Shaping a minibinder against a bacterial CENP-V/GFA domain

How does a helical binder cover a surface that mixes oily patches with charges of both signs? This site on a bacterial CENP-V/GFA domain-containing protein sets aromatic rings among acidic and basic side chains, so burying one group can mean stranding its charged neighbour. The structures and effects described here come from a computational model and are unverified by measurement.

Target sequence: MLNGACYCGAVRFEVDDAFGYAFYCHCSRCRRRTGAACAAIGGIEIDRLRVTAGREHLLRVGESEDGYRCVCKQCFSPVYDVVREQRFAHVQLGTLDGAPAKGPDHHIYVGSKAPWHQITDAFPQFEELPA

Starting sequence of the 74-residue minibinder: GMTLEEIEEIVYQEVEDYDAEEVEKMLEIIKDIMDMLIKMLLKEEDPEDRMRITKLYMKAMRVQDRLYERRKEL

Predicted starting complex, target first:
């Protein structure tokens, strides 16, 4: 079990320590949404994530049949996205208090990598998505 | 039993003929496989084997996506 929170602490959630995949995403949307060189994301089935406090502070952004992005409407920090027709969550790993058993082990969308950032690990890099 | 590769091939070739009950049955099977893969991943320490298990999990997710698409058609 891992605990997570937004920047201001108003939104809190738990997630099972059972990510099926995790990666660094270098796409321009992730860079702009986070203000960081890339987003560190863990993928998990939606029923393994529970909001434990501050559900009323969650704002759903970009809602569609496929899902939406969740941010705290008090501090506007992103916490997780709902994806794959609302069956999965993509958790912003930086919101977690502890280390997941499955951390990032590959990079996606490196064709859009920030030109000022250097990847220094030996993880596989994909121009878009793994095959 | 069947391998994930065999399940993927059968679903992609035959899912158009599945009825709602068959789709739900296959969704249960793929969910069990995904749960098993997570358990294997949590016990595996070798980076190459961890990535191999992750790729299998992603393949299982693609099969699941196809089954959910069919379910929407029914």
């Amino acid at each position: 079990m891992l605990n997570g929170a937004c920047y201001c602490g108003a939104v809190r959630f738990e997630v099972d320590d059972a990510f099926g995949y995790a990666f660094y995403c270098h796409c321009s949307r992730c860079r702009r949404r986070t203000g960081a060189a890339c987003a560190a994301i863990g993928g998990i089935e939606i029923d393994r994530l529970r909001v434990t406090a501050g559900r009323e502070h969650l704002l759903r952004v970009g809602e569609s049949e496929d899902g939406y992005r969740c941010v705290c409407k008090q501090c506007f920090s992103p916490v997780y996205d709902v994806v794959r027709e609302q069956r999965f969550a993509h958790v912003q790993l930086g919101t977690l208090d502890g280390a997941p058993a499955k951390g990032p082990d590959h990079h996606i969308y490196v064709g859009s990598k920030a030109p000022w950032h250097q990847i220094t690990d030996a993880f596989p890099q994909f121009e878009e998505l793994p095959a | 039993g069947m391998t994930l590769e065999e399940i993927e091939e059968i679903v992609y070739q035959e899912v158009e003929d599945y009825d709602a009950e068959e789709v739900e049955k296959m969704l249960e099977i793929i969910k069990d496989i995904m749960d098993m893969l997570i358990k294997m991943l949590l016990k595996e320490e070798d980076p190459e084997d961890r990535m191999r298990i992750t790729k299998l999990y992603m393949k299982a997710m693609r099969v699941q996506d196809r089954l959910y698409e069919r379910r929407k058609e029914l």

The binder meets the target with its second and third helices. Each round applies edits to the incumbent, the best design so far, and is judged against it. Edited residues always belong to the binder.

Q: On helix 3, D65 forms salt bridges with the target's R84 and R87, and Y68 lies against that same R87. Does D65->Q/Y68->W reduce the binder's predicted hold?

A: Yes, the predicted hold is reduced, and the starting design stays. The variant has no reliable placement on the target. Removing an acid from between arginines is a plausible cost, though the bulkier tryptophan may contribute.

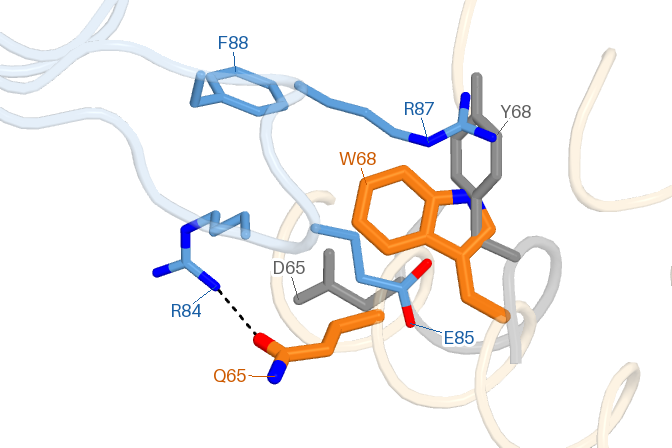
D65->Q/Y68->W near the target's R84, E85, R87 and F88, with old side chains gray, new ones orange and target residues blue. Only one of the repeated predictions is pictured each time, with dashes for its possible hydrogen bonds; the discussion ignores those that don't recur across predictions.

Q: R50 hydrogen-bonds to the backbone of the target's A101, near positively charged K102, while M58 rests on the target's Y21. Is predicted binding preserved, improved or reduced following R50->W/M58->R?

A: Greatly reduced. Again the model cannot settle on a bound arrangement. Giving up a backbone hydrogen bond and putting charge into a nonpolar contact could each be responsible.

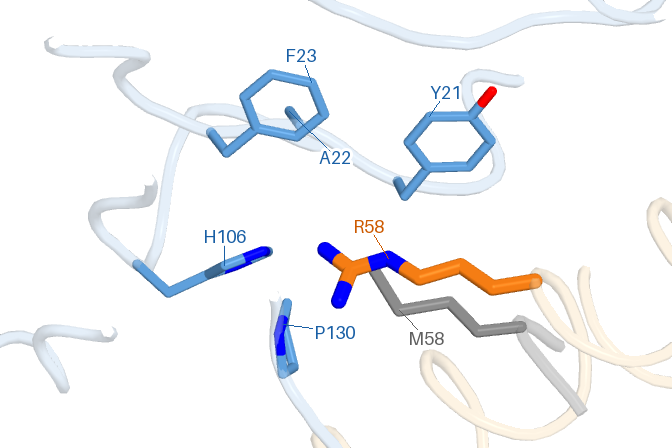
M58->R, laid onto the earlier design's pose, near the target's Y21, H106 and P130.

Q: L41 on helix 2 touches the target's K102, and M51 on helix 3 touches its H106. Is L41->H/M51->F expected to increase affinity?

A: Yes, a large increase is expected, and this becomes the incumbent. H41 keeps the K102 contact and adds a hydrogen bond. F51 spreads across the target's D105, H106, P124 and F126, while the binder's T54 gains contact and a hydrogen bond with D105. A broad, rigid ring probably fills this patch better than methionine, although the two edits share the credit.

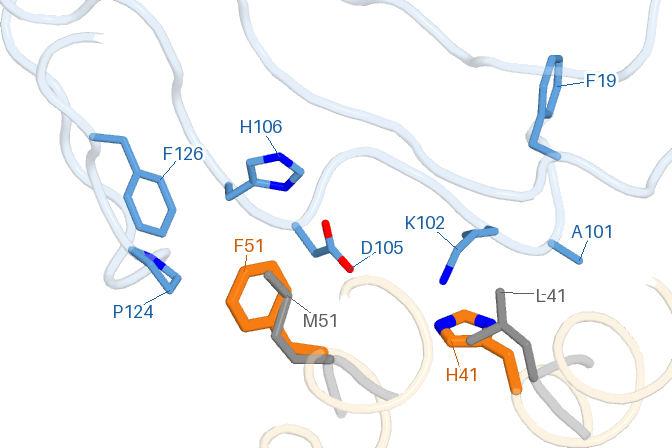
L41->H/M51->F near the target's K102, D105, H106, P124 and F126.

Q: H41 hydrogen-bonds to the target's K102, and Y57 covers its G20, Y21 and F88. Is the modelled effect of H41->Y/Y57->N enhancing, neutral or detrimental?

A: Strongly detrimental. Y41 touches K102 without the hydrogen bond. N57 stays against G20 and bonds to its backbone, but leaves Y21 and F88, and the binder's F51 slips from the target's D105. The new bond seems poor compensation for the lost aromatic packing.

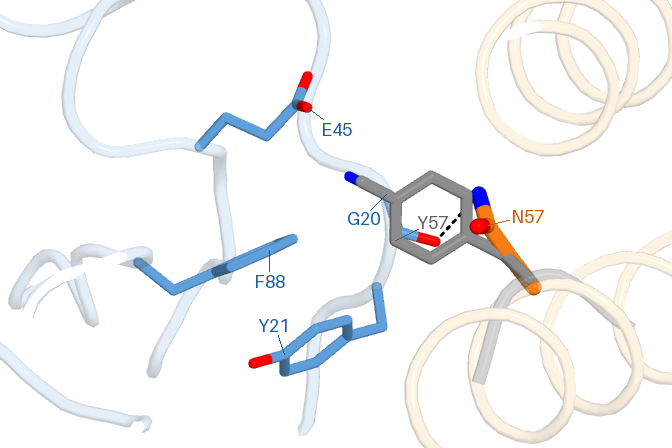
Y57->N near the target's G20, Y21 and F88.

Q: M58 now touches the target's Y21 and H106, and M61 its Y21, R84 and F88. Would M58->I/M61->V help or hurt the predicted interaction?

A: Help, and both edits are carried forward. I58 keeps Y21, and V61 keeps R84 and F88. Elsewhere, the binder's R50 and R62 hydrogen-bond to the backbones of the target's A101 and P130 respectively, and its Q64 to the target's R87. Compact, branched side chains may let helix 3 seat better, bringing these polar groups within reach.

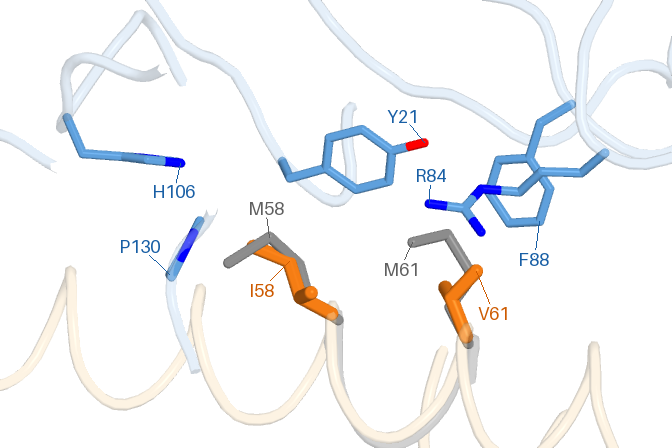
M58->I/M61->V near the target's Y21, R84, F88 and H106.

Q: F51 spans the target's D105, H106, P124 and F126, and V61 meets its R84 and F88. What is the expected binding outcome of F51->L/V61->A?

A: Probably much diminished binding. L51 reaches only H106 and P124, A61 merely grazes its partners, and the binder's Q64 loses the target's R87. Both replacements remain nonpolar, so the likely fault is too little volume at one or both positions.

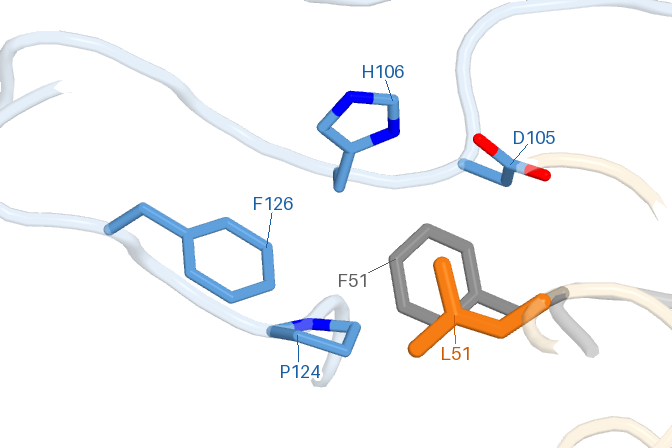
F51->L near the target's D105, H106, P124 and F126.

Q: V61 sits against the target's R84 and F88, and Y68 against its R87. Does V61->F/Y68->D weaken the modelled hold?

A: Yes, the modelled hold is much weaker. F61 contacts Y21 and R84 on the target, with a backbone hydrogen bond to R84, but leaves F88. D68 forms a salt bridge with R87, while the binder's M34 loses the target's E45. The ring at 61 may be too bulky, or aspartate may be a poor substitute for tyrosine's broad face.

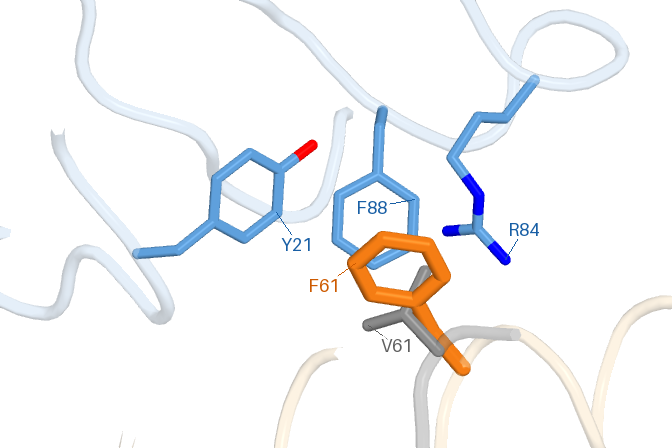
V61->F near the target's Y21, R84 and F88.

Q: Neither D19, in a loop, nor K25, on helix 2, has a lasting target contact. Is predicted binding preserved, improved or reduced following D19->T/K25->R?

A: Preserved, and the incumbent stays. The replacements also remain clear of the target, which probably explains the tie.

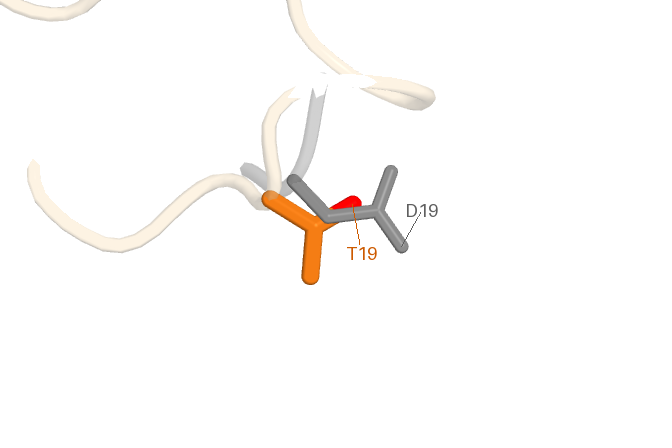
D19->T, with no target residue close enough to draw.

Q: L42 on helix 2 just brushes the target's A101, and D49 on helix 3 has no regular partner. Is L42->Q/D49->L expected to increase affinity?

A: No; essentially no change is expected, and neither edit is kept. Q42 grazes the target's D17, and L49 finds no partner. The binder's H41 loses its hydrogen bond to the target's K102, and T54 its packing against the target's D105, suggesting that neither interaction is essential.

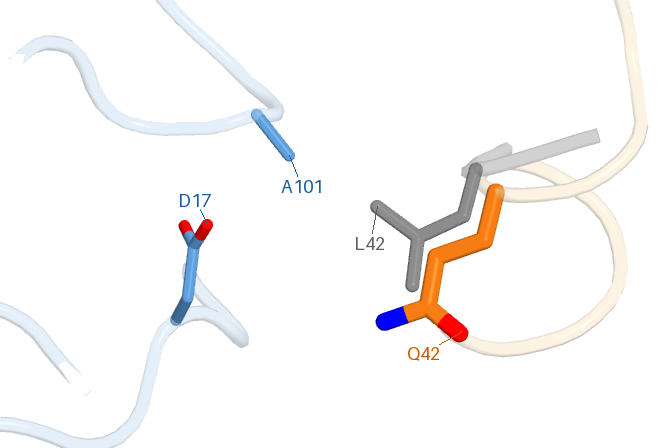
L42->Q near the target's D17 and A101.

Q: On helix 2, K31 forms a salt bridge with the target's E45 and D35 with its R48, though each also lies near a like charge. Is the modelled effect of K31->F/D35->A enhancing, neutral or detrimental?

A: Detrimental. F31 only skims E45, and A35 has no lasting contact. The paired salt bridges appear to be worth more than the repulsion that accompanies them.

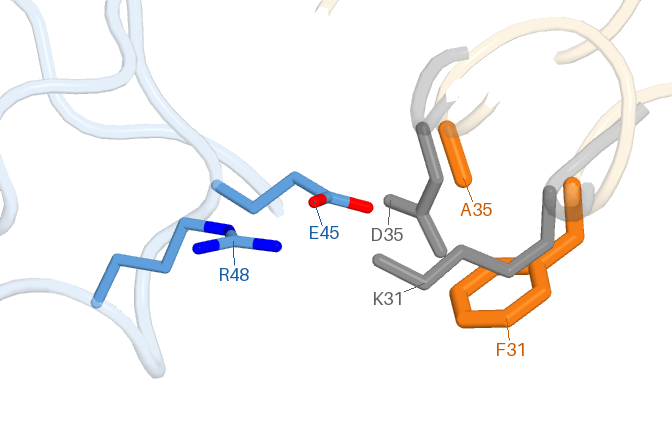
K31->F/D35->A near the target's E45 and R48.

Q: K39 on helix 2 and D49 on helix 3 make no sustained target contact. Would K39->A/D49->L help or hurt the predicted interaction?

A: Neither, really, so the incumbent stands. A39 and L49 do not engage the target either. Added hydrophobicity presumably earns nothing without a surface to bury it against.

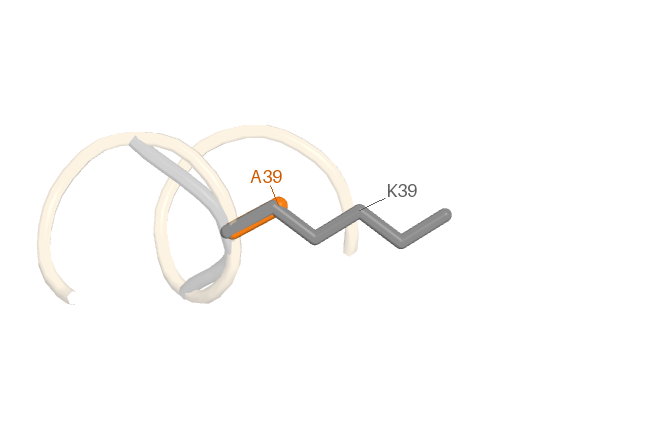
K39->A, with no target residue close enough to draw.

Q: I58 leans on the target's Y21, and K59 hydrogen-bonds to the backbone of its C-terminal A131. What is the expected binding outcome of I58->V/K59->S?

A: Probably diminished binding. V58 still touches Y21, but S59 loses A131. The binder's R62 also lets go of A131, and its Q64 no longer lies against the target's R87. Serine is probably too short to reach the target's tail, though the smaller valine may share the blame.

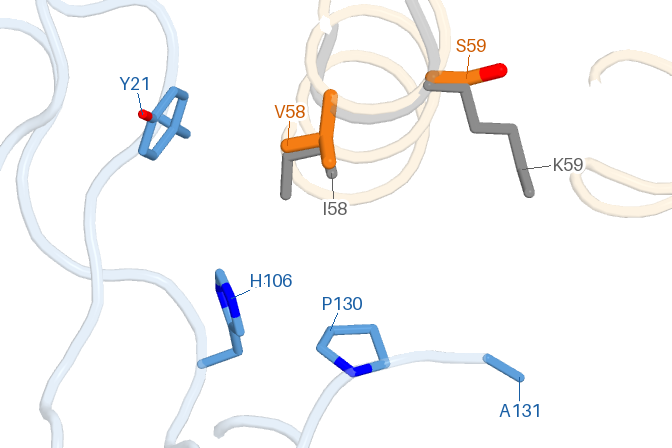
I58->V/K59->S near the target's Y21, P130 and A131.

Q: I38 on helix 2 touches the target's A18, and F51 covers its D105, H106, P124 and F126. Does I38->L/F51->W reduce the predicted hold?

A: No, the predicted hold is about the same, and the incumbent remains. Both replacements keep those partners, although the binder's T54 packs less against D105. The patch around position 51 apparently accepts a larger aromatic ring without rewarding it.

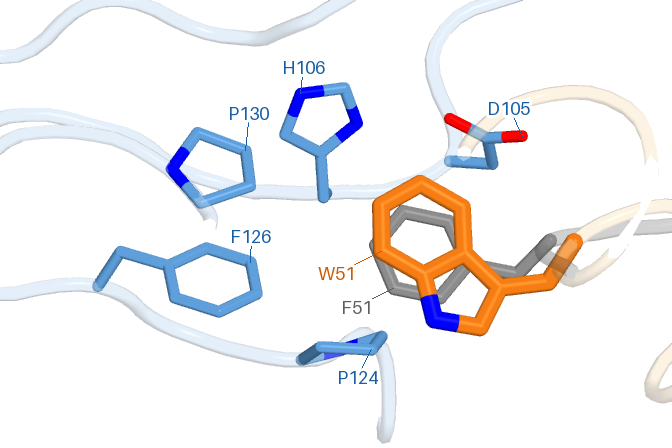
F51->W near the target's D105, H106, P124 and F126.

Q: I33 and K43, both on helix 2, lack consistent target contacts. Is predicted binding preserved, improved or reduced following I33->V/K43->A?

A: Preserved, with no change of incumbent. V33 and A43 likewise stay off the target, so trimming these side chains seems to leave the interface alone.

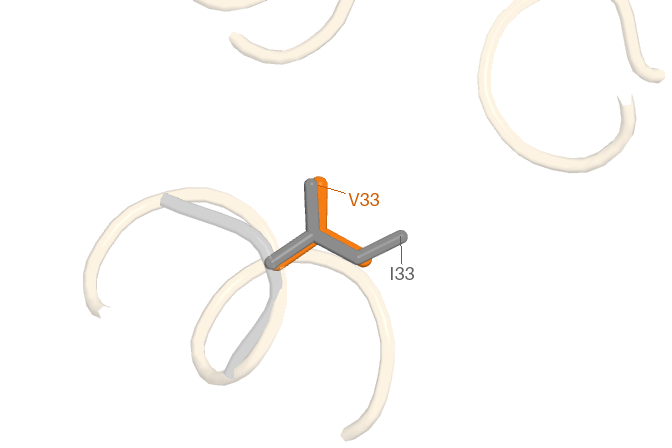
I33->V, with no target residue close enough to draw.

Q: R62 hydrogen-bonds to the backbone of the target's P130 and A131, while Q64 touches and hydrogen-bonds to its R87. Is R62->E/Q64->F expected to increase affinity?

A: No; a large decrease is expected. E62 has no stable partner, and F64 lies against R87 without a hydrogen bond. Glutamate cannot donate to backbone oxygens as arginine does, and the target's terminal carboxylate may repel it. Either loss could drive the decline.

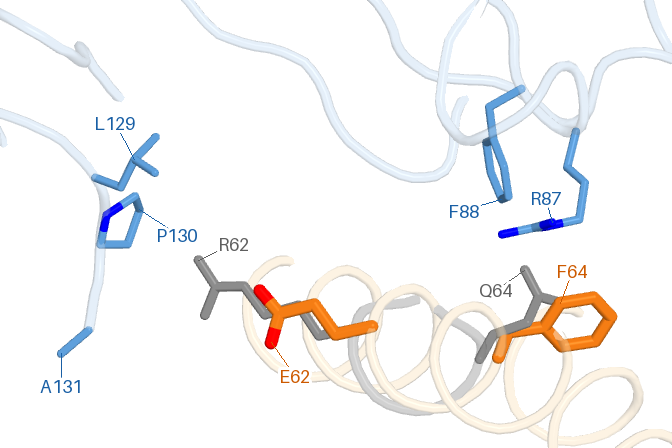
R62->E/Q64->F near the target's R87, P130 and A131.

Q: L42 has slight contact with the target's A101, and F51 nestles against its D105, H106, P124 and F126. Is the modelled effect of L42->V/F51->K enhancing, neutral or detrimental?

A: Severely detrimental, and no dependable bound structure emerges. Since position 42 tolerated glutamine earlier, lysine is the likelier cause. Even with D105 nearby, a flexible charged chain probably cannot replace a ring against proline and phenylalanine.

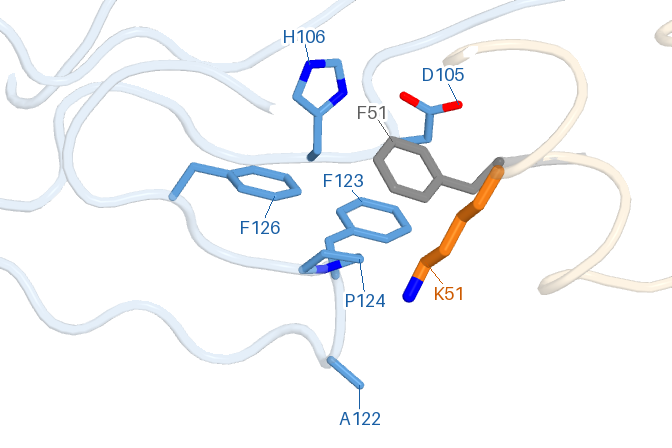
F51->K, laid onto the earlier design's pose, near the target's D105, H106, P124 and F126.

Q: Y57 lies over the target's G20, Y21 and F88, while E73, near the end of helix 3, has no persistent contact. Would Y57->F/E73->Q help or hurt the predicted interaction?

A: Neither, really, and the edits are not adopted. F57 keeps the same partners, and Q73 stays free. Set beside the asparagine variant, this suggests that the ring matters and the hydroxyl is dispensable.

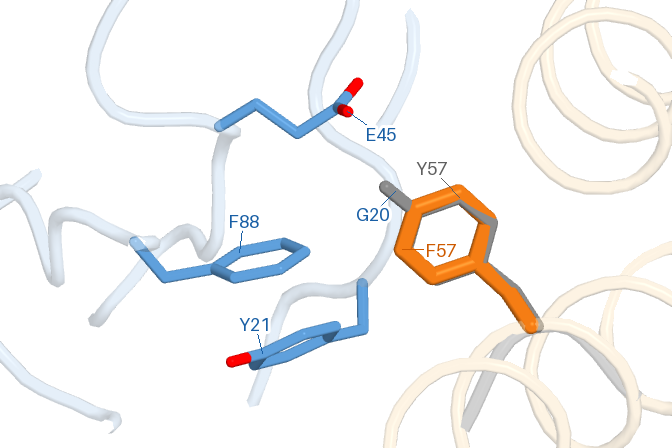
Y57->F near the target's G20, Y21 and F88.

The best design overall comes from round 5 and carries L41->H/M51->F/M58->I/M61->V. It is predicted to bind far better than the start, with a confidently modelled interface.

Final sequence: GMTLEEIEEIVYQEVEDYDAEEVEKMLEIIKDIMDMLIKMHLKEEDPEDRFRITKLYIKAVRVQDRLYERRKEL

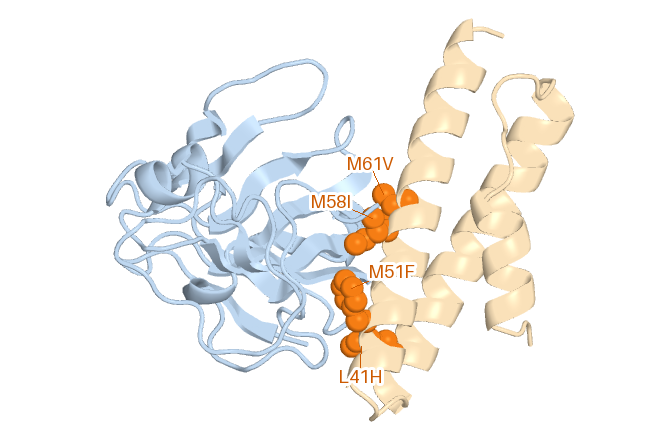
The final complex, with the target pale blue, the binder pale orange and side chains that differ from the start as orange spheres.

What does this target want? With the caution that every edit was tested alongside another, the predictions favor aromatic rings at two binder positions: phenylalanine or tryptophan at 51, against the target's H106, P124 and F126, and tyrosine or phenylalanine at 57, over its G20, Y21 and F88. Close by, they favor compact nonpolar side chains, isoleucine at 58 and valine at 61. Histidine at 41 arrives with the largest predicted gain, though its hydrogen bond seems optional.

Around this core, the predictions favor matched polar partners. The binder's K31 and D35 pair with the target's E45 and R48, and its K59 and R62 reach the backbone of the target's tail. The binder's Q64, D65 and Y68 gather around the target's R87, with D65 also bridging to R84.

The models disfavor designs that put charge at 51 or 58, drop the rings at 51 or 57, place alanine or phenylalanine at 61, or strip away those polar partners. Edits at positions with little or no target contact bring no predicted gain.